The target is a DUF1573 domain-containing protein from an unclassified Alistipes: MKKTALLILLTIGSLLAHAQQPPAEGGAVLGFETAKIDLGKVSKDEPKIIKFVYSNTGTKPLLITNVDVSCGCIAPEWSKQPLLPDRQDAITVRFDPRTKQGYTLLSLYVKSNSANGLQIVRIQAEVE

The starting design was a 66-residue minibinder: QQQEEEEEEELERLFLAAERRMYEMMQRMKKRMMKRGGGSKEEVERFVMRMMERFVEFQALIMRLA

The predicted pose of the binder on its target:
């Protein structure tokens, strides 16, 4: 019972927070399929390729203007062409785990002309 | 078990909000440093990346302990 009431309150709070985000109308909207990719256990000797699939859920062409990283161990590549509404593309990320050990968390800061502003996506791994 | 998952989710959400603010602050600082002409573009960008790396590593440490 207490857990059920908590779940109801969390869902209501999430819906209200979503409804308070008004600027999506009339512009480009950057939506990621998932904001966090967990690679699980990875070897230091195995570079990884990760794809963050995104779509334009707005009404105008979406342009990613830059992708910054929290670590030089990750190298993002993305399309410099506008993405039309209701289409998908991906940011491809090469991860070099050689300088990492144990639990590793990495962030990408995706800048665009989207109405919903800066988007942060993450990679998680346990580097052995 | 369910309470631990909810606490982790809330902690991650708080860290994401703080990370967004930190990133925005660092971008404003980068812009001011470039306008002053102090330091090279590469040095400023490397400094900003290192600061973000430290923040994310701190988050990783805290999440491991939780």
């Amino acid at each position: 019972m207490k857990k059920t009431a908590l779940l109801i309150l969390l869902t209501i709070g999430s819906l209200l927070a979503h409804a308070q985000q008004p600027p999506a109308e009339g512009g480009a909207v950057l939506g990621f399929e998932t904001a966090k990719i967990d690679l699980g256990k990875v070897s230091k000797d195995e570079p990884k390729i990760i794809k963050f699939v995104y779509s334009n859920t707005g009404t105008k062409p979406l342009l990613i203007t830059n992708v910054d990283v929290s670590c030089g161990c990750i190298a993002p590549e993305w399309s410099k062409q506008p993405l039309l509404p209701d289409r998908q593309d991906a940011i491809t990320v090469r991860f070099d785990p050689r300088t990492k050990q144990g639990y590793t968390l990495l962030s990408l800061y995706v800048k665009s002309n989207s109405a919903n502003g800066l988007q942060i996506v993450r990679i998680q791994a346990e580097v052995e | 078990q369910q309470q631990e998952e909810e606490e982790e989710e809330e902690l991650e959400r708080l860290f994401l909000a703080a990370e967004r603010r930190m990133y925005e602050m660092m971008q404003r600082m980068k812009k001011r440093m470039m306008k002053r002409g102090g330091g090279s573009k590469e040095e400023v960008e490397r400094f900003v990346m290192r600061m973000m790396e430290r923040f994310v590593e701190f988050q990783a440490l805290i999440m491991r302990l939780a």

The site lay across the target's strands and adjoining loops. From the binder's first helix, L16, E19 and Y23 met target I120, Y109 and L118, with polar contacts to D68, S107 and R122. The second helix covered target residues V69 to G72, Y103 and L105, and paired glutamates with target K100.

All structures and effects here are predictions, and none rests on a binding measurement. Each design put substitutions into the best binder so far, called the template, and was compared with it.

The first design combined Q2S, Q27H and E53Q. Q2 had no lasting target contact, Q27 grazed target D68 and K111, and E53 formed a salt bridge with target K100. The design scored below the template. Q53 only brushed target S70 and K100, so the lost charge pair is a plausible cause, though it was not tested alone.

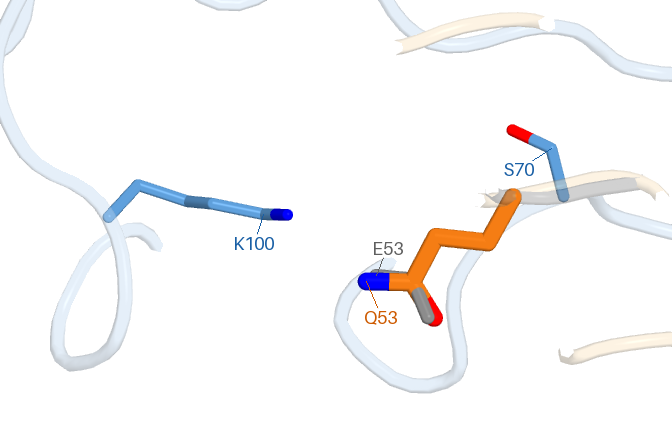
E53Q beside target S70 and K100, with the old side chain gray, the new one orange and target residues blue. Dashes in these pictures mark polar contacts in a single prediction; the description keeps to bonds found in a majority of the models.

M52A shortened a second-helix methionine that lay against target Y109. This was predicted to destabilize the complex. A52 touched target S70 instead, and its methyl group was probably too short to cover the tyrosine ring.

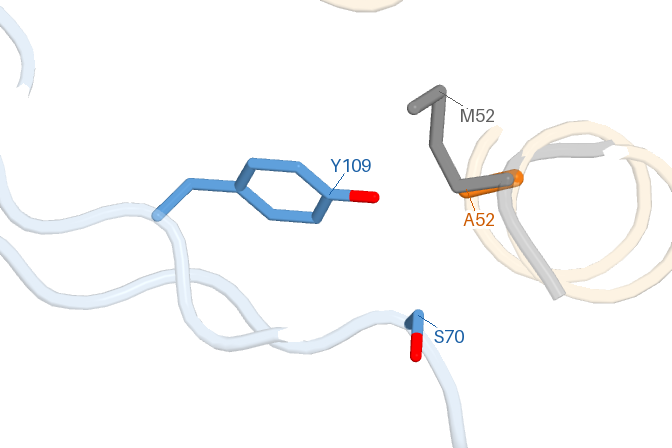
M52A with target S70 and Y109.

L16R, E19Y and R64T came together. L16 rested on target I120 and R122, and R64 on target Y103, with a salt bridge to E126. E19 hydrogen-bonded to target S107 and Y109, lay against Y109 and I120, and paired with R122. The design scored far below the template and could not be placed reliably on the target. Adding a positive charge near target R122 while removing a negative one may have been costly.

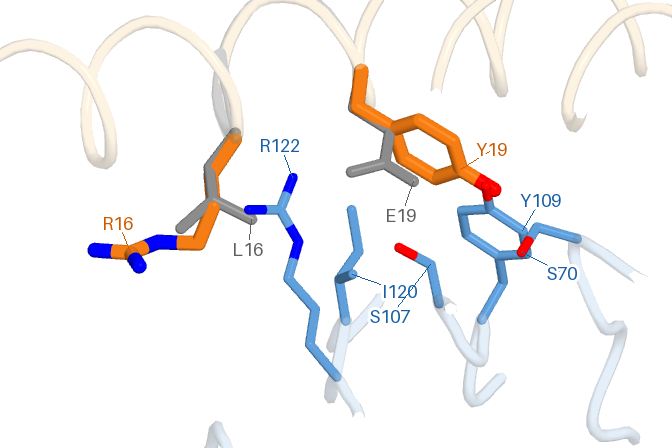
E19Y and L16R with target S107, Y109, I120 and R122.

F15L and M34L replaced first-helix residues with little role at the interface: F15 skimmed target R122, and M34 had no steady partner. The pair was expected to help, and both entered the template. Neither leucine held a target contact. Binder R20 settled against target L118 and binder E12 lost its salt bridge to target R122, but these shifts do not clearly explain the gain.

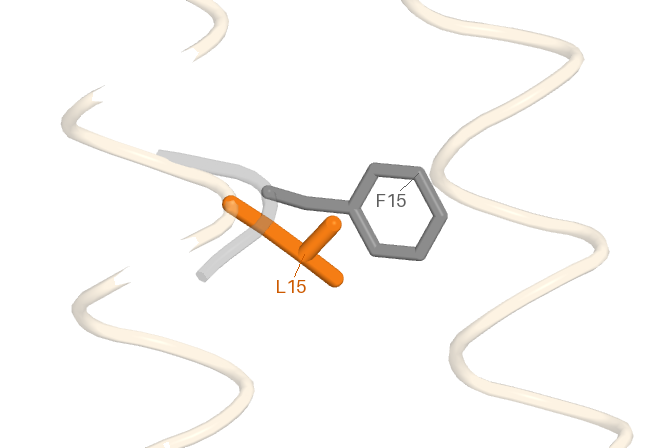
F15L, with no target residue near enough to draw.

Next came Y23M, M49N and Q59W. Y23 hydrogen-bonded to target D68 and lay against it, Y109 and L118. M49 covered target V69 to G72, and Q59 hydrogen-bonded to target R122. The changes were predicted to destabilize the complex severely, and no dependable pose emerged. Methionine lacks tyrosine's ring and hydroxyl, asparagine is short and polar, and tryptophan is bulky, so any of them could have contributed.

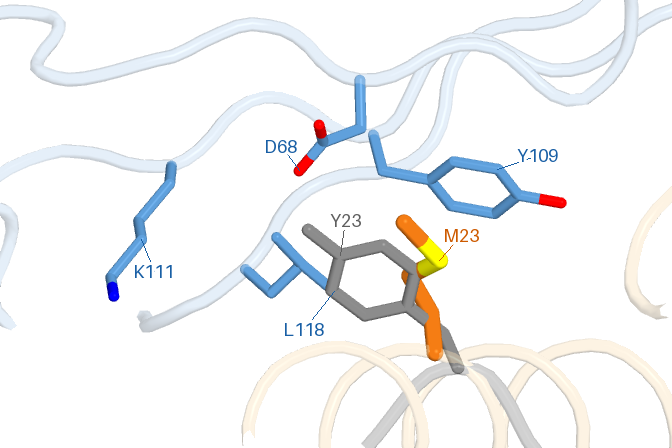
Y23M with target D68, Y109, K111 and L118.

E12L removed a glutamate that by then only grazed target K36. The design scored level with the template, which was retained. L12 found no stable partner, while binder E7 and L14 touched the target's N-terminal segment. The charge at position 12 seemed dispensable.

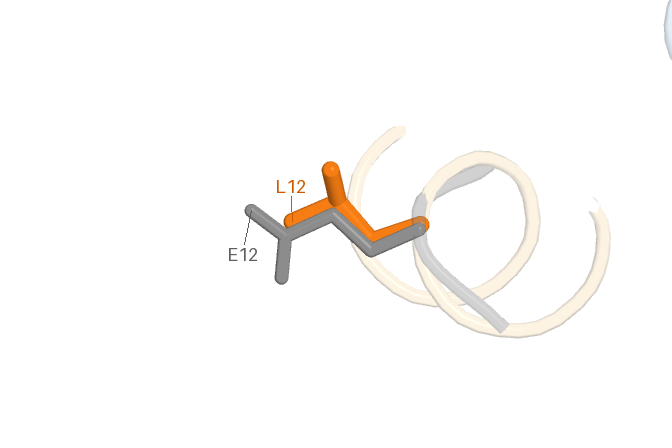
E12L, with no target residue within drawing range.

Another design carried E19M, R20I and M63W. E19 had its network with target S107, Y109, I120 and R122. R20 lay on target L118 and hydrogen-bonded to its backbone, and M63 brushed target Y103, L105 and R122. This binder was predicted to bind much more weakly, and its position was uncertain. Methionine cannot reproduce a carboxylate's polar bonds, although the other substitutions may share the blame.

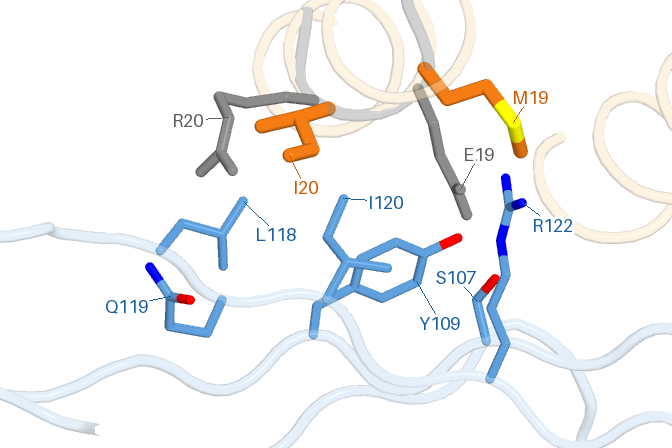
E19M and R20I with target S107, Y109, L118, I120 and R122.

E19Q and M49L were chemically conservative changes to the glutamate paired with target R122 and the methionine covering target V69 to G72. They were expected to hurt badly. Q19 kept the hydrogen bonds to target S107 and Y109 but lost the salt bridge and the packing. L49 no longer reached target G72, and binder Q59 lost its bond to target R122. Those surviving hydrogen bonds were apparently not enough to hold the interface.

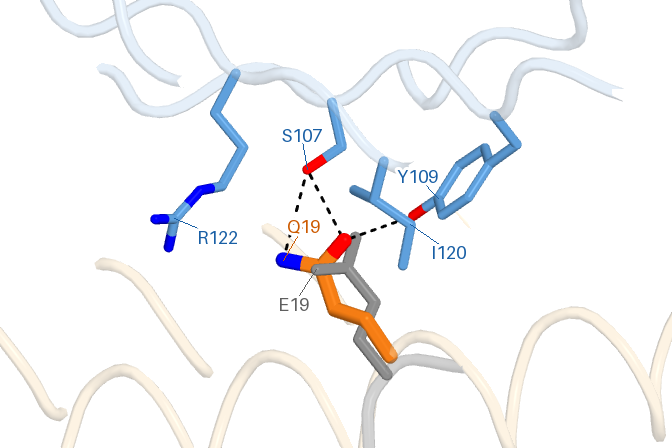
E19Q with target S107, Y109, I120 and R122.

L16V trimmed a leucine that, in this template, leaned on target R122. It was predicted to stabilize the complex and was carried forward. V16 met both target I120 and R122, and binder E12 regained contact with target K36 and R122, while binder R20 slipped off target L118. The shorter, branched side chain may have let the helix sit more snugly.

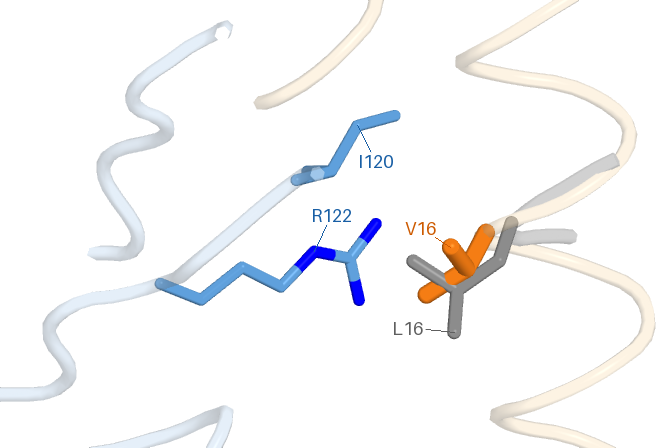
L16V with target I120 and R122.

A60G removed the methyl group resting on target Y103 and L105. Predicted binding was essentially unchanged, and the template stood. G60 scarcely reached either residue, suggesting that this small contact contributed little.

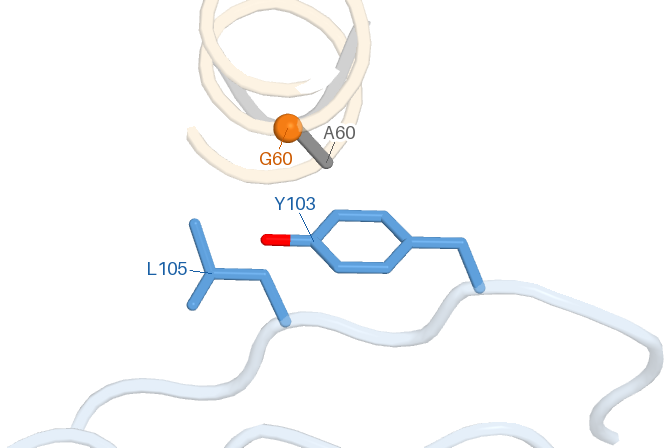
A60G with target Y103 and L105.

L65A shortened a leucine near the binder's C-terminus that made no lasting target contact. It was expected neither to help nor to hurt, and was not kept. A65 likewise stayed clear of the target.

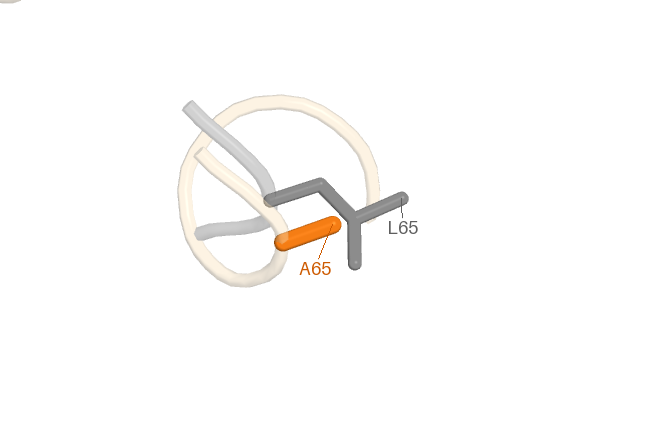
L65A, with no target residue close enough to show.

M29L, R36A and M63L followed. Of the old residues, only M63 reached the target, lightly touching K36, Y103, L105, R122 and Q124. The design scored about the same as the template and did not replace it. L63 still grazed target Y103, L105 and R122, and the other new residues had no steady partners, so little changed at the interface.

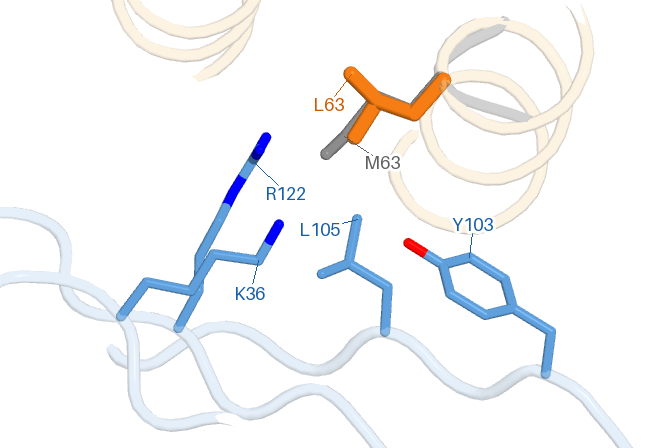
M63L with target K36, Y103, L105 and R122.

M49I, M52L and Q59W altered the second helix, where M49 covered target V69 to G72, M52 lay on target Y109 and Q59 bonded to target R122. The complex was predicted to be much less stable. I49 held only target C71 and W59 found no partner, although L52 kept target Y109 and added S70. Binder E12 and V16 lost contacts too. A branched residue at 49 may follow the target's loop less well than flexible methionine, but its share of the loss is unknown.

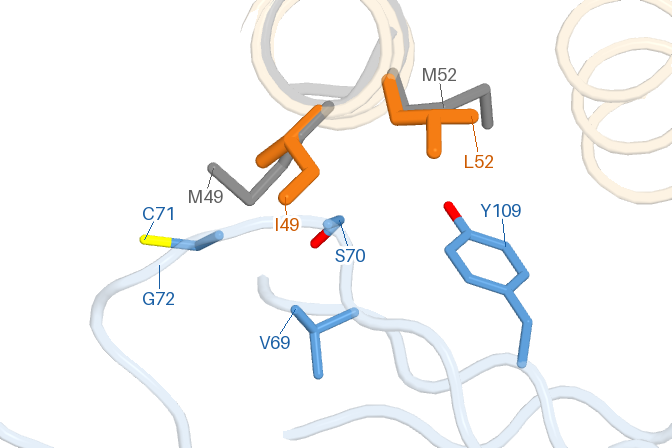
M49I and M52L with target V69, S70, C71, G72 and Y109.

K31A took away a first-helix lysine with no steady target partner. The score hardly moved, so the template stayed. A31 made no contact either, as expected outside the interface.

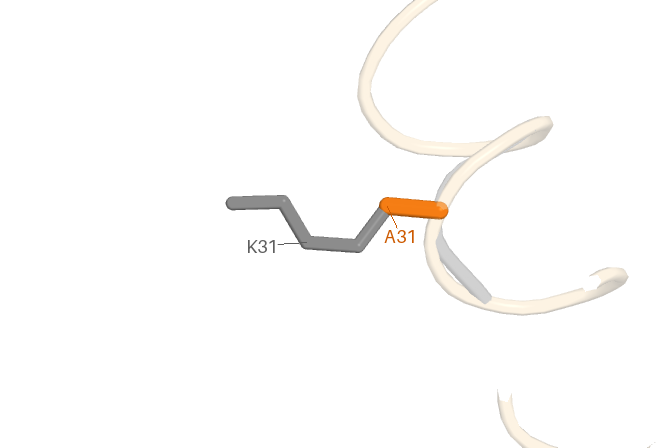
K31A, with no target residue near enough to appear.

E8Y, R20A and M63L were then combined. E8 had no lasting contact, R20 brushed target L118 and I120, and M63 skimmed the area around target Y103, L105 and R122. The design was predicted to bind more tightly and became the template. Y8 just reached target K36, A20 and L63 made only glancing contacts, and binder E12 lost its salt bridge to target R122. The contacts offer no clear explanation, and no single substitution can be credited.

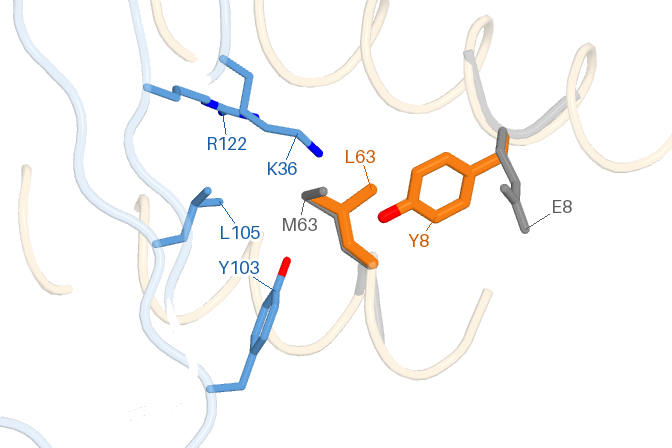
M63L and E8Y with target K36, Y103, L105 and R122.

E19G and R64K replaced the glutamate bonded to target S107, Y109 and R122 and the arginine lying on target Y103. This was expected to hurt. K64 kept its contact, but G19 only skimmed target Y109 and I120, and binder M49 came away from target V69, S70 and G72. Losing the glutamate probably loosened the fit. The penalty was smaller than in the E19Q design, however, so the missing charge alone cannot explain that earlier, larger loss.

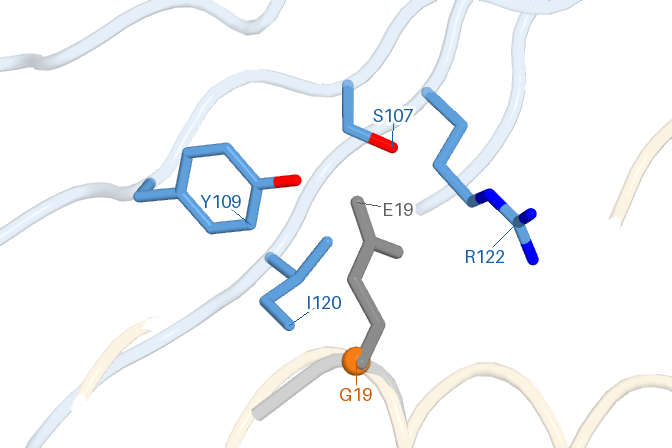
E19G with target S107, Y109, I120 and R122.

In the design with A17E, E53H and L65A, only E53 had been engaged, lying on target C71 and pairing with K100. No appreciable change in binding was predicted, and the template was kept. H53 lay on target S70 and C71 and hydrogen-bonded to K100, while binder E57 lost its salt bridge to that lysine. Packing and a hydrogen bond may thus substitute for charge here.

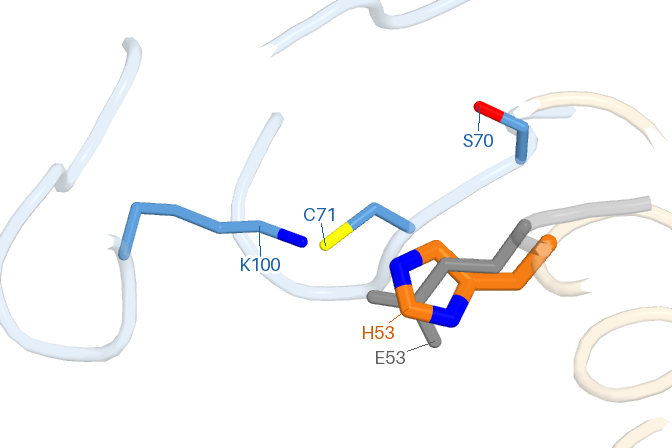
E53H with target S70, C71 and K100.

L15W, Y23R and E53T were made together. L15 grazed target R122, and E53 met target C71 and K100. Y23 hydrogen-bonded to target D68 and K111 and also lay against Y109 and L118. The design scored far below the template, with no trustworthy pose. Arginine might pair with target D68, but it would bring a positive charge near K111 and remove the aromatic ring. The other substitutions may also have mattered.

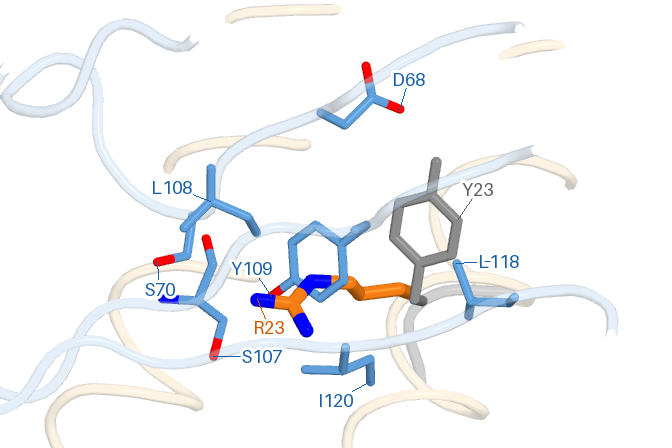
Y23R with target D68, Y109, L118 and I120.

The best design overall carried E8Y, F15L, L16V, R20A, M34L and M63L. It scored far above the starting binder, with a confidently predicted interface.

Its sequence was: QQQEEEEYEELERLLVAAEARMYEMMQRMKKRMLKRGGGSKEEVERFVMRMMERFVEFQALILRLA

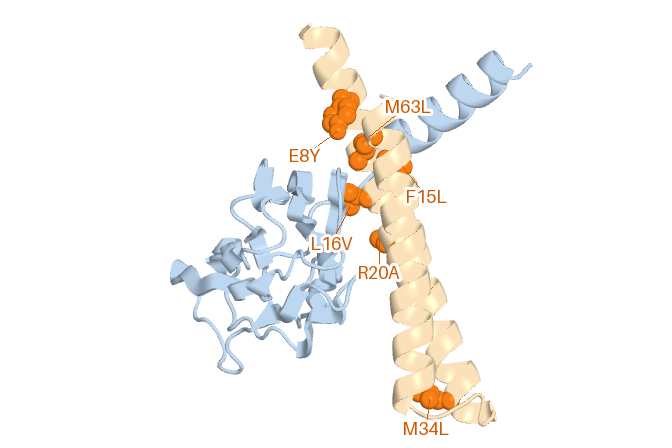
The final complex, with the target pale blue, the binder pale orange and side chains that differ from the start as orange spheres.

For this target, the predictions favor a binder with glutamate at 19 to engage target S107, Y109 and R122, tyrosine at 23 to span target D68, Y109, K111 and L118, and methionine at 49 along target V69 to G72. Every design that changed one of these scored lower, though always alongside other substitutions. The same held for glutamine at 59, which bonds to target R122 and was only ever replaced by tryptophan.

Single substitutions give firmer evidence for a compact valine at 16 against target I120 and R122, and for a hydrophobic side chain at 52 long enough to reach target Y109. Position 53 appears to suit a residue that bonds to target K100, whether glutamate or histidine. Positions 12, 31, 60 and 65 tolerated the changes tried. The predictions argue against stripping the carboxylate from 19 or the ring from 23, shortening the methionines at 49 and 52, and putting positive charge or bulky aromatics right beside target R122.